# Varying an antibody against a carrier domain

The target is a carrier domain-containing protein from Actinomycetes.

Target sequence: MASTGIEDVRTWILSRHPERDSLSPDENLIESRLVDSLSFVELVYAIEGASGVEIDFDTIDIQDFQTLSAIEKAFFVTV

Starting antibody Fv, numbered sequentially along each chain: VH: QVQLVQSGAEVKKPGASVKVSCKAFGYTFTERARHWVRQAPGQGLEWVGWIKNKRGETNYAQKFQGRVTMTRDTSISTAYMELSRLRSDDTAVYYCARNLEFLGALAIWGQGTMVTVSS VL: DIQMTQSPSSVSASVGDRVTIACRASESISWFLNWYQQRPGKAPQLLIYAADKLDSGVPSRFSGSGSGTDFTLTINSLQPEDFATYYCQQSFSQPRTFGGGTKLEIK

All structures and binding outcomes here are predictions from modeled complexes, not measurements.

## Trial 1: light-chain F32L and A50S

Light-chain F32 in CDR-L1 rests against target I30 and I62, while A50 in CDR-L2 grazes target S37. The F32L/A50S form is predicted to perform far worse than the parent, the best design so far and here the starting sequence. It finds no reliable binding position. Leucine may fill the space between the isoleucines poorly, though A50S could contribute.

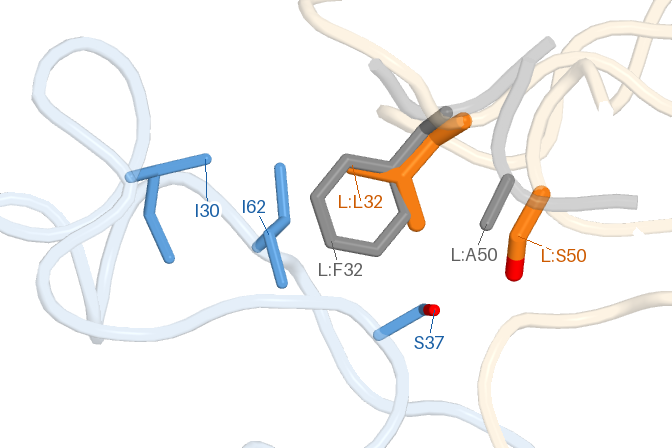
Light-chain F32L and A50S near target I30, S37 and I62, with old side chains gray, new ones orange and target residues blue. These views use one predicted model apiece and draw its polar contacts as dashes; the text goes by what most predictions agree on, which may be fewer bonds.

## Trial 2: heavy-chain K52H and light-chain W31K

Heavy-chain K52 in CDR-H2 lies along target D56 and hydrogen-bonds to T59. Light-chain W31 in CDR-L1 covers target I30, D36, S37 and F40. This variant is predicted to associate far less readily than the parent. Its placement is uncertain, and losing either the lysine's reach or the tryptophan's broad surface could be responsible.

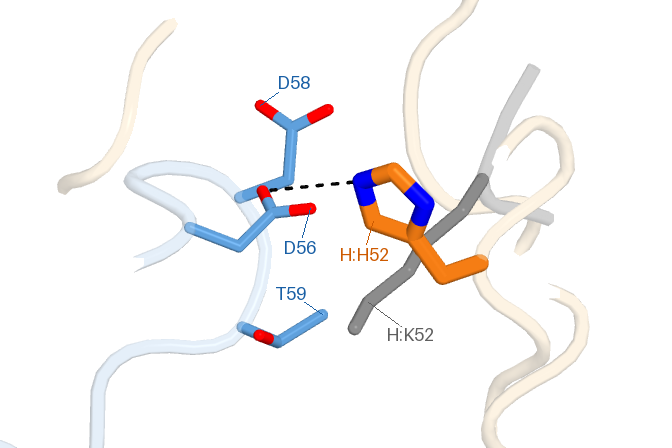
Heavy-chain K52H beside target D56, D58 and T59.

## Trial 3: light-chain W31F and Q94K

Light-chain W31, over target I30, D36, S37 and F40, becomes a smaller aromatic. Light-chain Q94 in CDR-L3, which brushes target D58, becomes lysine. Predicted affinity is about the same, so the parent stays. The phenylalanine keeps target D36 and S37, and the lysine skims T59. A smaller ring seems sufficient here.

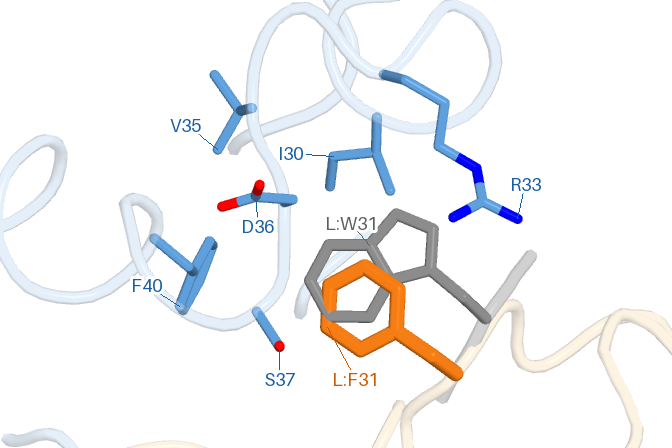
Light-chain W31F near target I30, D36, S37 and F40.

## Trial 4: heavy-chain L103I and light-chain S30G

Heavy-chain L103 in CDR-H3 lightly contacts target S37 and F40, as light-chain S30 does target I30 and E31. The modeled hold is essentially unchanged, and neither replacement is kept. Both new residues remain peripheral. Light-chain W31 gains a hydrogen bond to the target V35 backbone while heavy-chain K54 loses its salt bridge to target E54, perhaps an even trade.

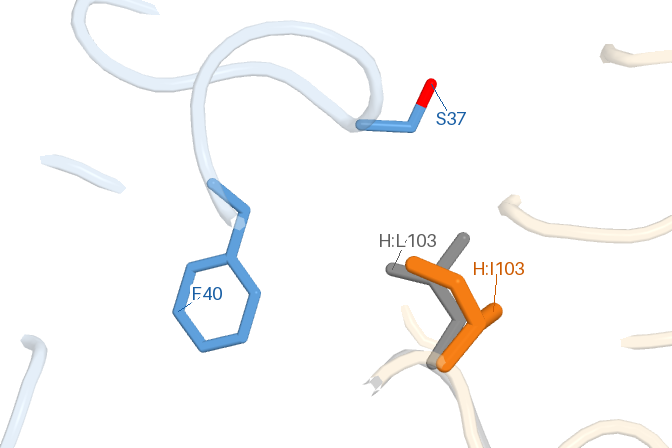
Heavy-chain L103I beside target S37 and F40.

## Trial 5: light-chain F32E

Glutamate replaces the light-chain ring that meets target I30 and I62. The F32E form is predicted to perform far worse than the parent. No dependable complex emerges, probably because burying a charge against two isoleucines strips away its water without offering a partner.

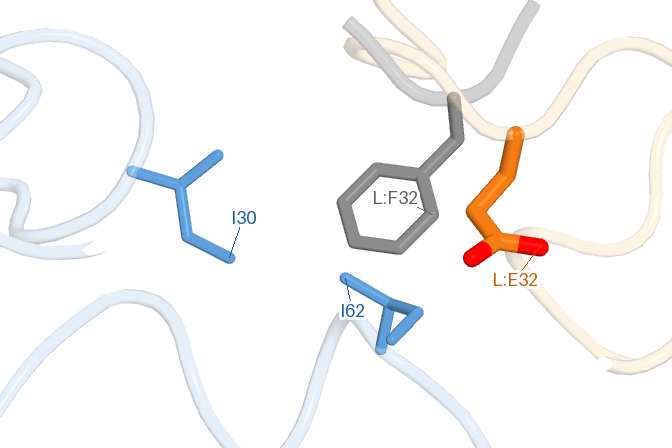
Light-chain F32E beside target I30 and I62.

## Trial 6: light-chain R96F

Light-chain R96 in CDR-L3 just reaches target D58 and I60. The R96F variant is expected to associate less readily than the parent. Its binding position is unresolved, but the arginine may supply charge or hydrogen-bond donors that suit this acidic loop.

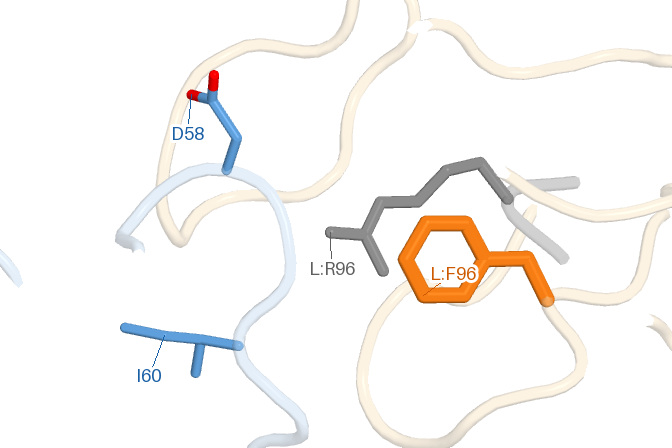
Light-chain R96F near target D58 and I60.

## Trial 7: heavy-chain F102Y and light-chain F32K

Heavy-chain F102 in CDR-H3 nestles against target V41, V44, Y45 and F57, and light-chain F32 against target I30 and I62. The variant's computed affinity is far lower than the parent's, with no trustworthy placement. Another charge beside the isoleucines is a plausible cause, though the tyrosine's effect cannot be separated.

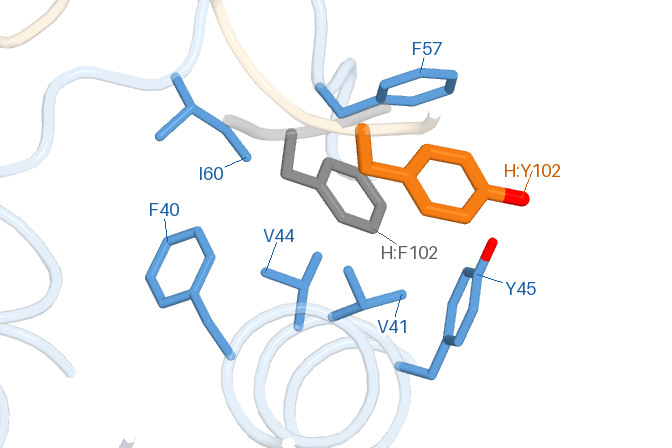
Heavy-chain F102Y, laid onto the parent's pose, near target V41, V44, Y45 and F57.

## Trial 8: light-chain F32W

The light-chain ring against target I30 and I62 grows but stays aromatic. In the F32W variant, the antibody's predicted hold is far weaker. The model settles on no clear arrangement. Aromatic character alone seems insufficient, and tryptophan may be too bulky.

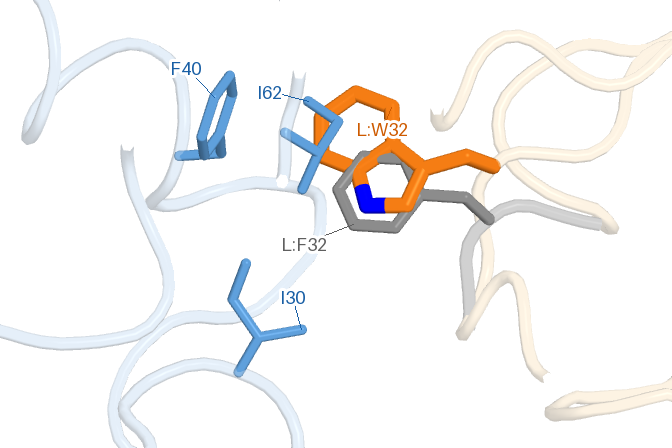
Light-chain F32W among target I30, F40 and I62.

## Trial 9: heavy-chain E31A

Heavy-chain E31 in CDR-H1 has no consistent target contact. The E31A form is predicted to perform on a par with the parent and is not kept. Alanine only grazes target D58, suggesting that this side chain matters little.

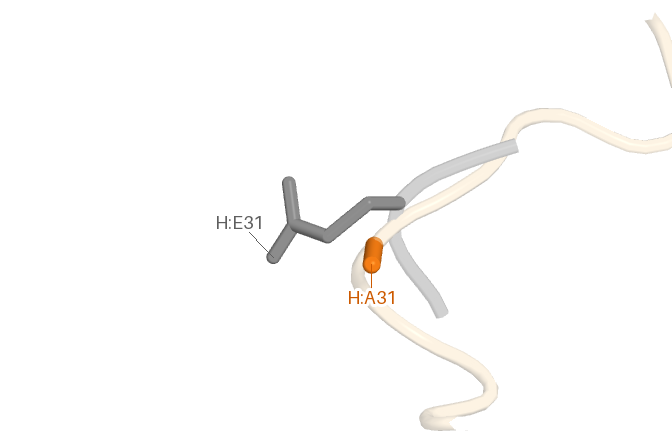
Heavy-chain E31A, with no target residue close enough to draw.

## Trial 10: heavy-chain E101D and light-chain F32D

Heavy-chain E101 in CDR-H3 skims target V41 and F57, while light-chain F32 leans on target I30 and I62. With aspartate at both, the antibody is predicted to associate far less readily than the parent. It cannot be placed reliably. The resemblance to F32E points toward F32D, without clearing E101D.

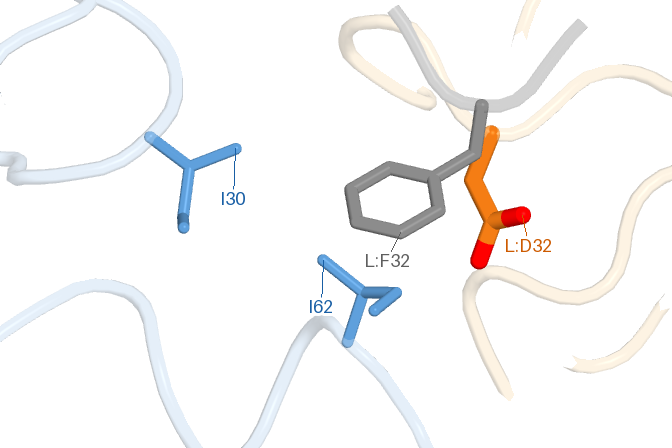
Light-chain F32D beside target I30 and I62.

## Trial 11: heavy-chain W50S and light-chain F32V

Heavy-chain W50 in CDR-H2 presses against target T59, and light-chain F32 against target I30 and I62. Compared with the parent's, this variant's predicted affinity is far lower. No convincing complex forms in the model, and either smaller side chain could leave a gap.

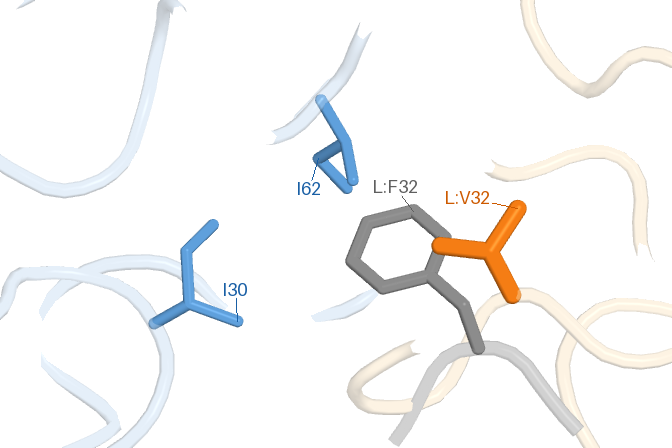
Light-chain F32V beside target I30 and I62.

## Trial 12: heavy-chain F102D and light-chain S91V

Heavy-chain F102 contacts target V41, V44, Y45 and F57, while light-chain S91 in CDR-L3 brushes target I62. The F102D/S91V form is predicted to perform better, and it becomes the parent.

The aspartate still meets target V41 and F57, the valine stays at the edge of I62, and light-chain R96 gains a hydrogen bond to the target D58 backbone. That bond may help, but the contacts do not readily explain why giving up a ring is tolerated, and neither replacement can take sole credit.

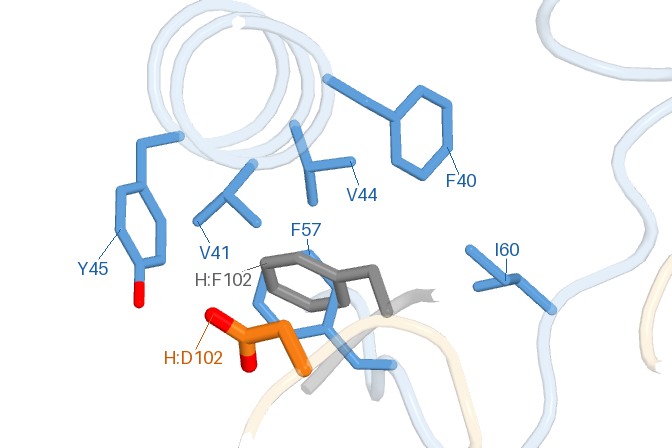
Heavy-chain F102D near target V41, V44, Y45 and F57.

## Trial 13: heavy-chain L103M and light-chain R96Y

In the new parent, heavy-chain L103 rests on target F40, and light-chain R96 hydrogen-bonds to the backbone of target D58 and I60. The variant's modeled hold is far weaker.

Methionine keeps target F40, and tyrosine bonds to the backbone of T59 and I60. Heavy-chain R55 loses a salt bridge to target E54 and light-chain Q94 a hydrogen bond to target D61, but other bonds appear. These exchanges do not explain so large a drop, although R96F also suggests that the arginine matters.

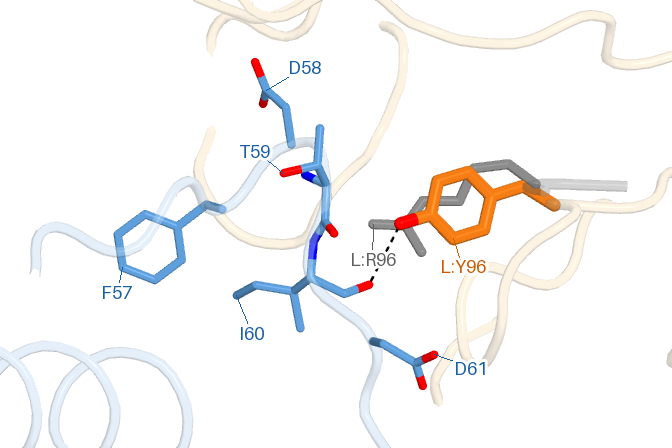
Light-chain R96Y along target F57, D58, T59, I60 and D61.

## Trial 14: heavy-chain G104L

Heavy-chain G104 in CDR-H3 has no side chain and only just reaches target F57. The G104L variant is predicted to associate more readily and becomes the parent.

Leucine fits against target F40, F57 and I60, probably covering hydrophobic surface that glycine leaves open. Light-chain K53 and R96 gain hydrogen bonds to target S37 and the F57 backbone, respectively. Together these seem to outweigh heavy-chain R55 losing target E54 and heavy-chain L103 leaving target F40.

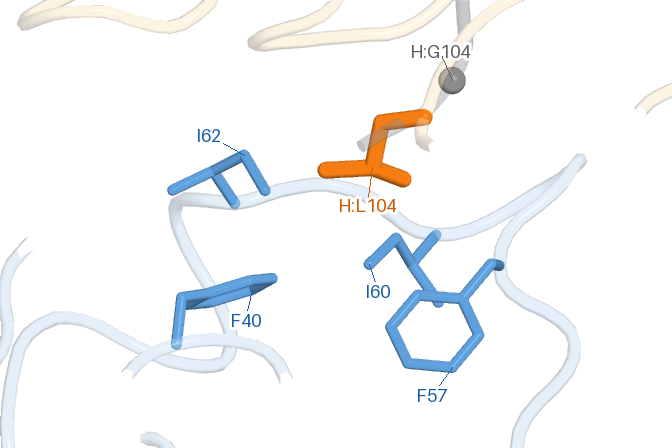
Heavy-chain G104L among target F40, F57, I60 and I62.

## Trial 15: heavy-chain L104V and light-chain S30R

Heavy-chain L104 covers target F40, F57 and I60, while light-chain S30 grazes target I30. The variant's computed affinity is far lower than the parent's.

The shorter valine scarcely reaches target F57 and I60. The arginine lies against target I30 and E31 but approaches the positive R33, and light-chain F32 loses its packing with target I30. Poorer hydrophobic filling and charge repulsion could both contribute.

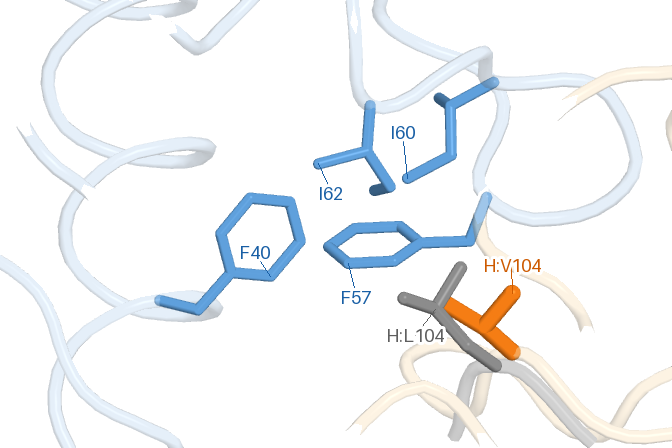
Heavy-chain L104V among target F40, F57, I60 and I62.

## Trial 16: heavy-chain R55N and L103I

Neither heavy-chain R55 in CDR-H2 nor L103 now contacts the target consistently. In the R55N/L103I variant, the predicted hold is stronger, and both replacements are carried forward.

The asparagine also lacks a steady contact, and the isoleucine brushes target F57. Light-chain Q94 gains a hydrogen bond to the target I60 backbone, while heavy-chain K52 and light-chain R96 lose bonds to target T59 and F57, and heavy-chain L104 leaves target F40. These contacts offer no clear explanation, so the benefit may be indirect.

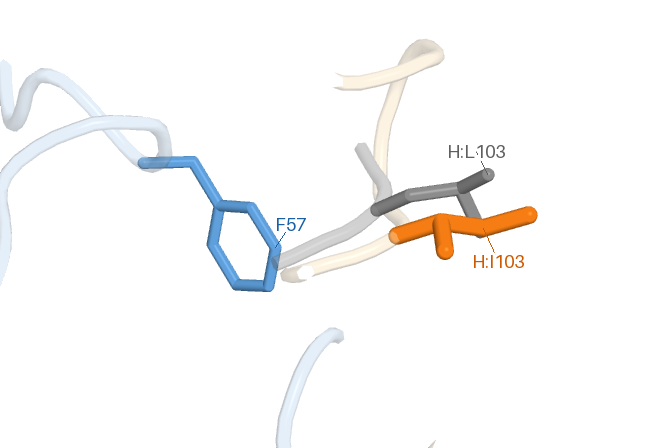
Heavy-chain L103I beside target F57.

## Trial 17: light-chain S30F and F32R

Light-chain S30 skims target I30, and light-chain F32 now sits among target I30, F40 and I62. The S30F/F32R form is predicted to perform far worse than the parent, with no dependable placement. Arginine probably suits this hydrophobic patch poorly, though the added ring may also interfere.

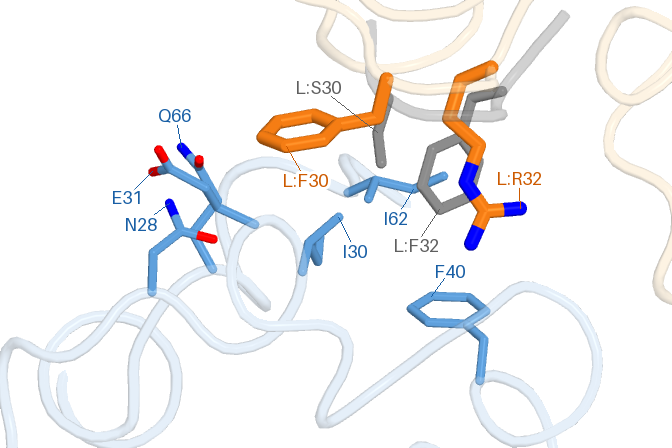
Light-chain F32R and S30F near target I30, E31, F40 and I62.

## What this target wants from a binder

The best design comes from trial 16 and is predicted to bind far better than the start. It carries heavy-chain R55N, F102D, L103I and G104L, plus light-chain S91V.

Final sequence: VH: QVQLVQSGAEVKKPGASVKVSCKAFGYTFTERARHWVRQAPGQGLEWVGWIKNKNGETNYAQKFQGRVTMTRDTSISTAYMELSRLRSDDTAVYYCARNLEDILALAIWGQGTMVTVSS VL: DIQMTQSPSSVSASVGDRVTIACRASESISWFLNWYQQRPGKAPQLLIYAADKLDSGVPSRFSGSGSGTDFTLTINSLQPEDFATYYCQQVFSQPRTFGGGTKLEIK

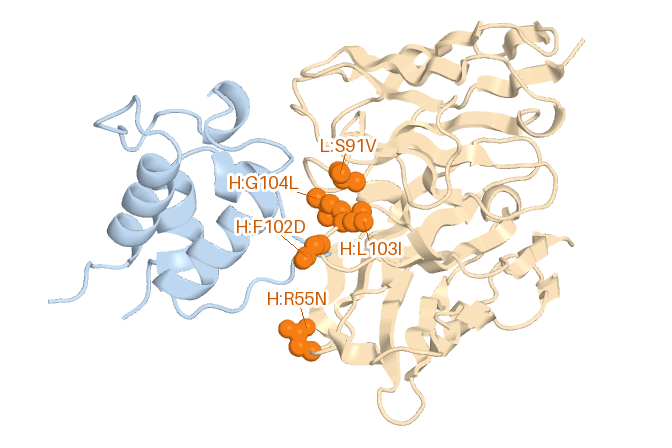
The whole final complex, with the target pale blue, the antibody pale orange and side chains that differ from the start as orange spheres.

The predictions favor well-fitted hydrophobic side chains at two positions: phenylalanine at light-chain 32, against target I30, F40 and I62, and leucine at heavy-chain 104, against target F57 and I60. Light-chain W31 and F92 and heavy-chain W50 add aromatic contact, and phenylalanine appears acceptable at light-chain 31.

They also favor polar partners for the target's acidic loop. In the final model, heavy-chain R32 forms a salt bridge with target D58, which also hydrogen-bonds with heavy-chain H35, N99 and the A33 backbone. Light-chain R96 bonds to the loop's backbone, and heavy-chain K54 pairs with target E54. Nearby, heavy-chain 102 need not be aromatic, at least alongside light-chain S91V, and its aspartate hydrogen-bonds to target Y45.

The predictions disfavor charging or resizing light-chain F32 and swapping light-chain R96 for an aromatic. On the weaker evidence of paired replacements, they also caution against shortening heavy-chain L104 or putting positive charge at light-chain 30 or 31.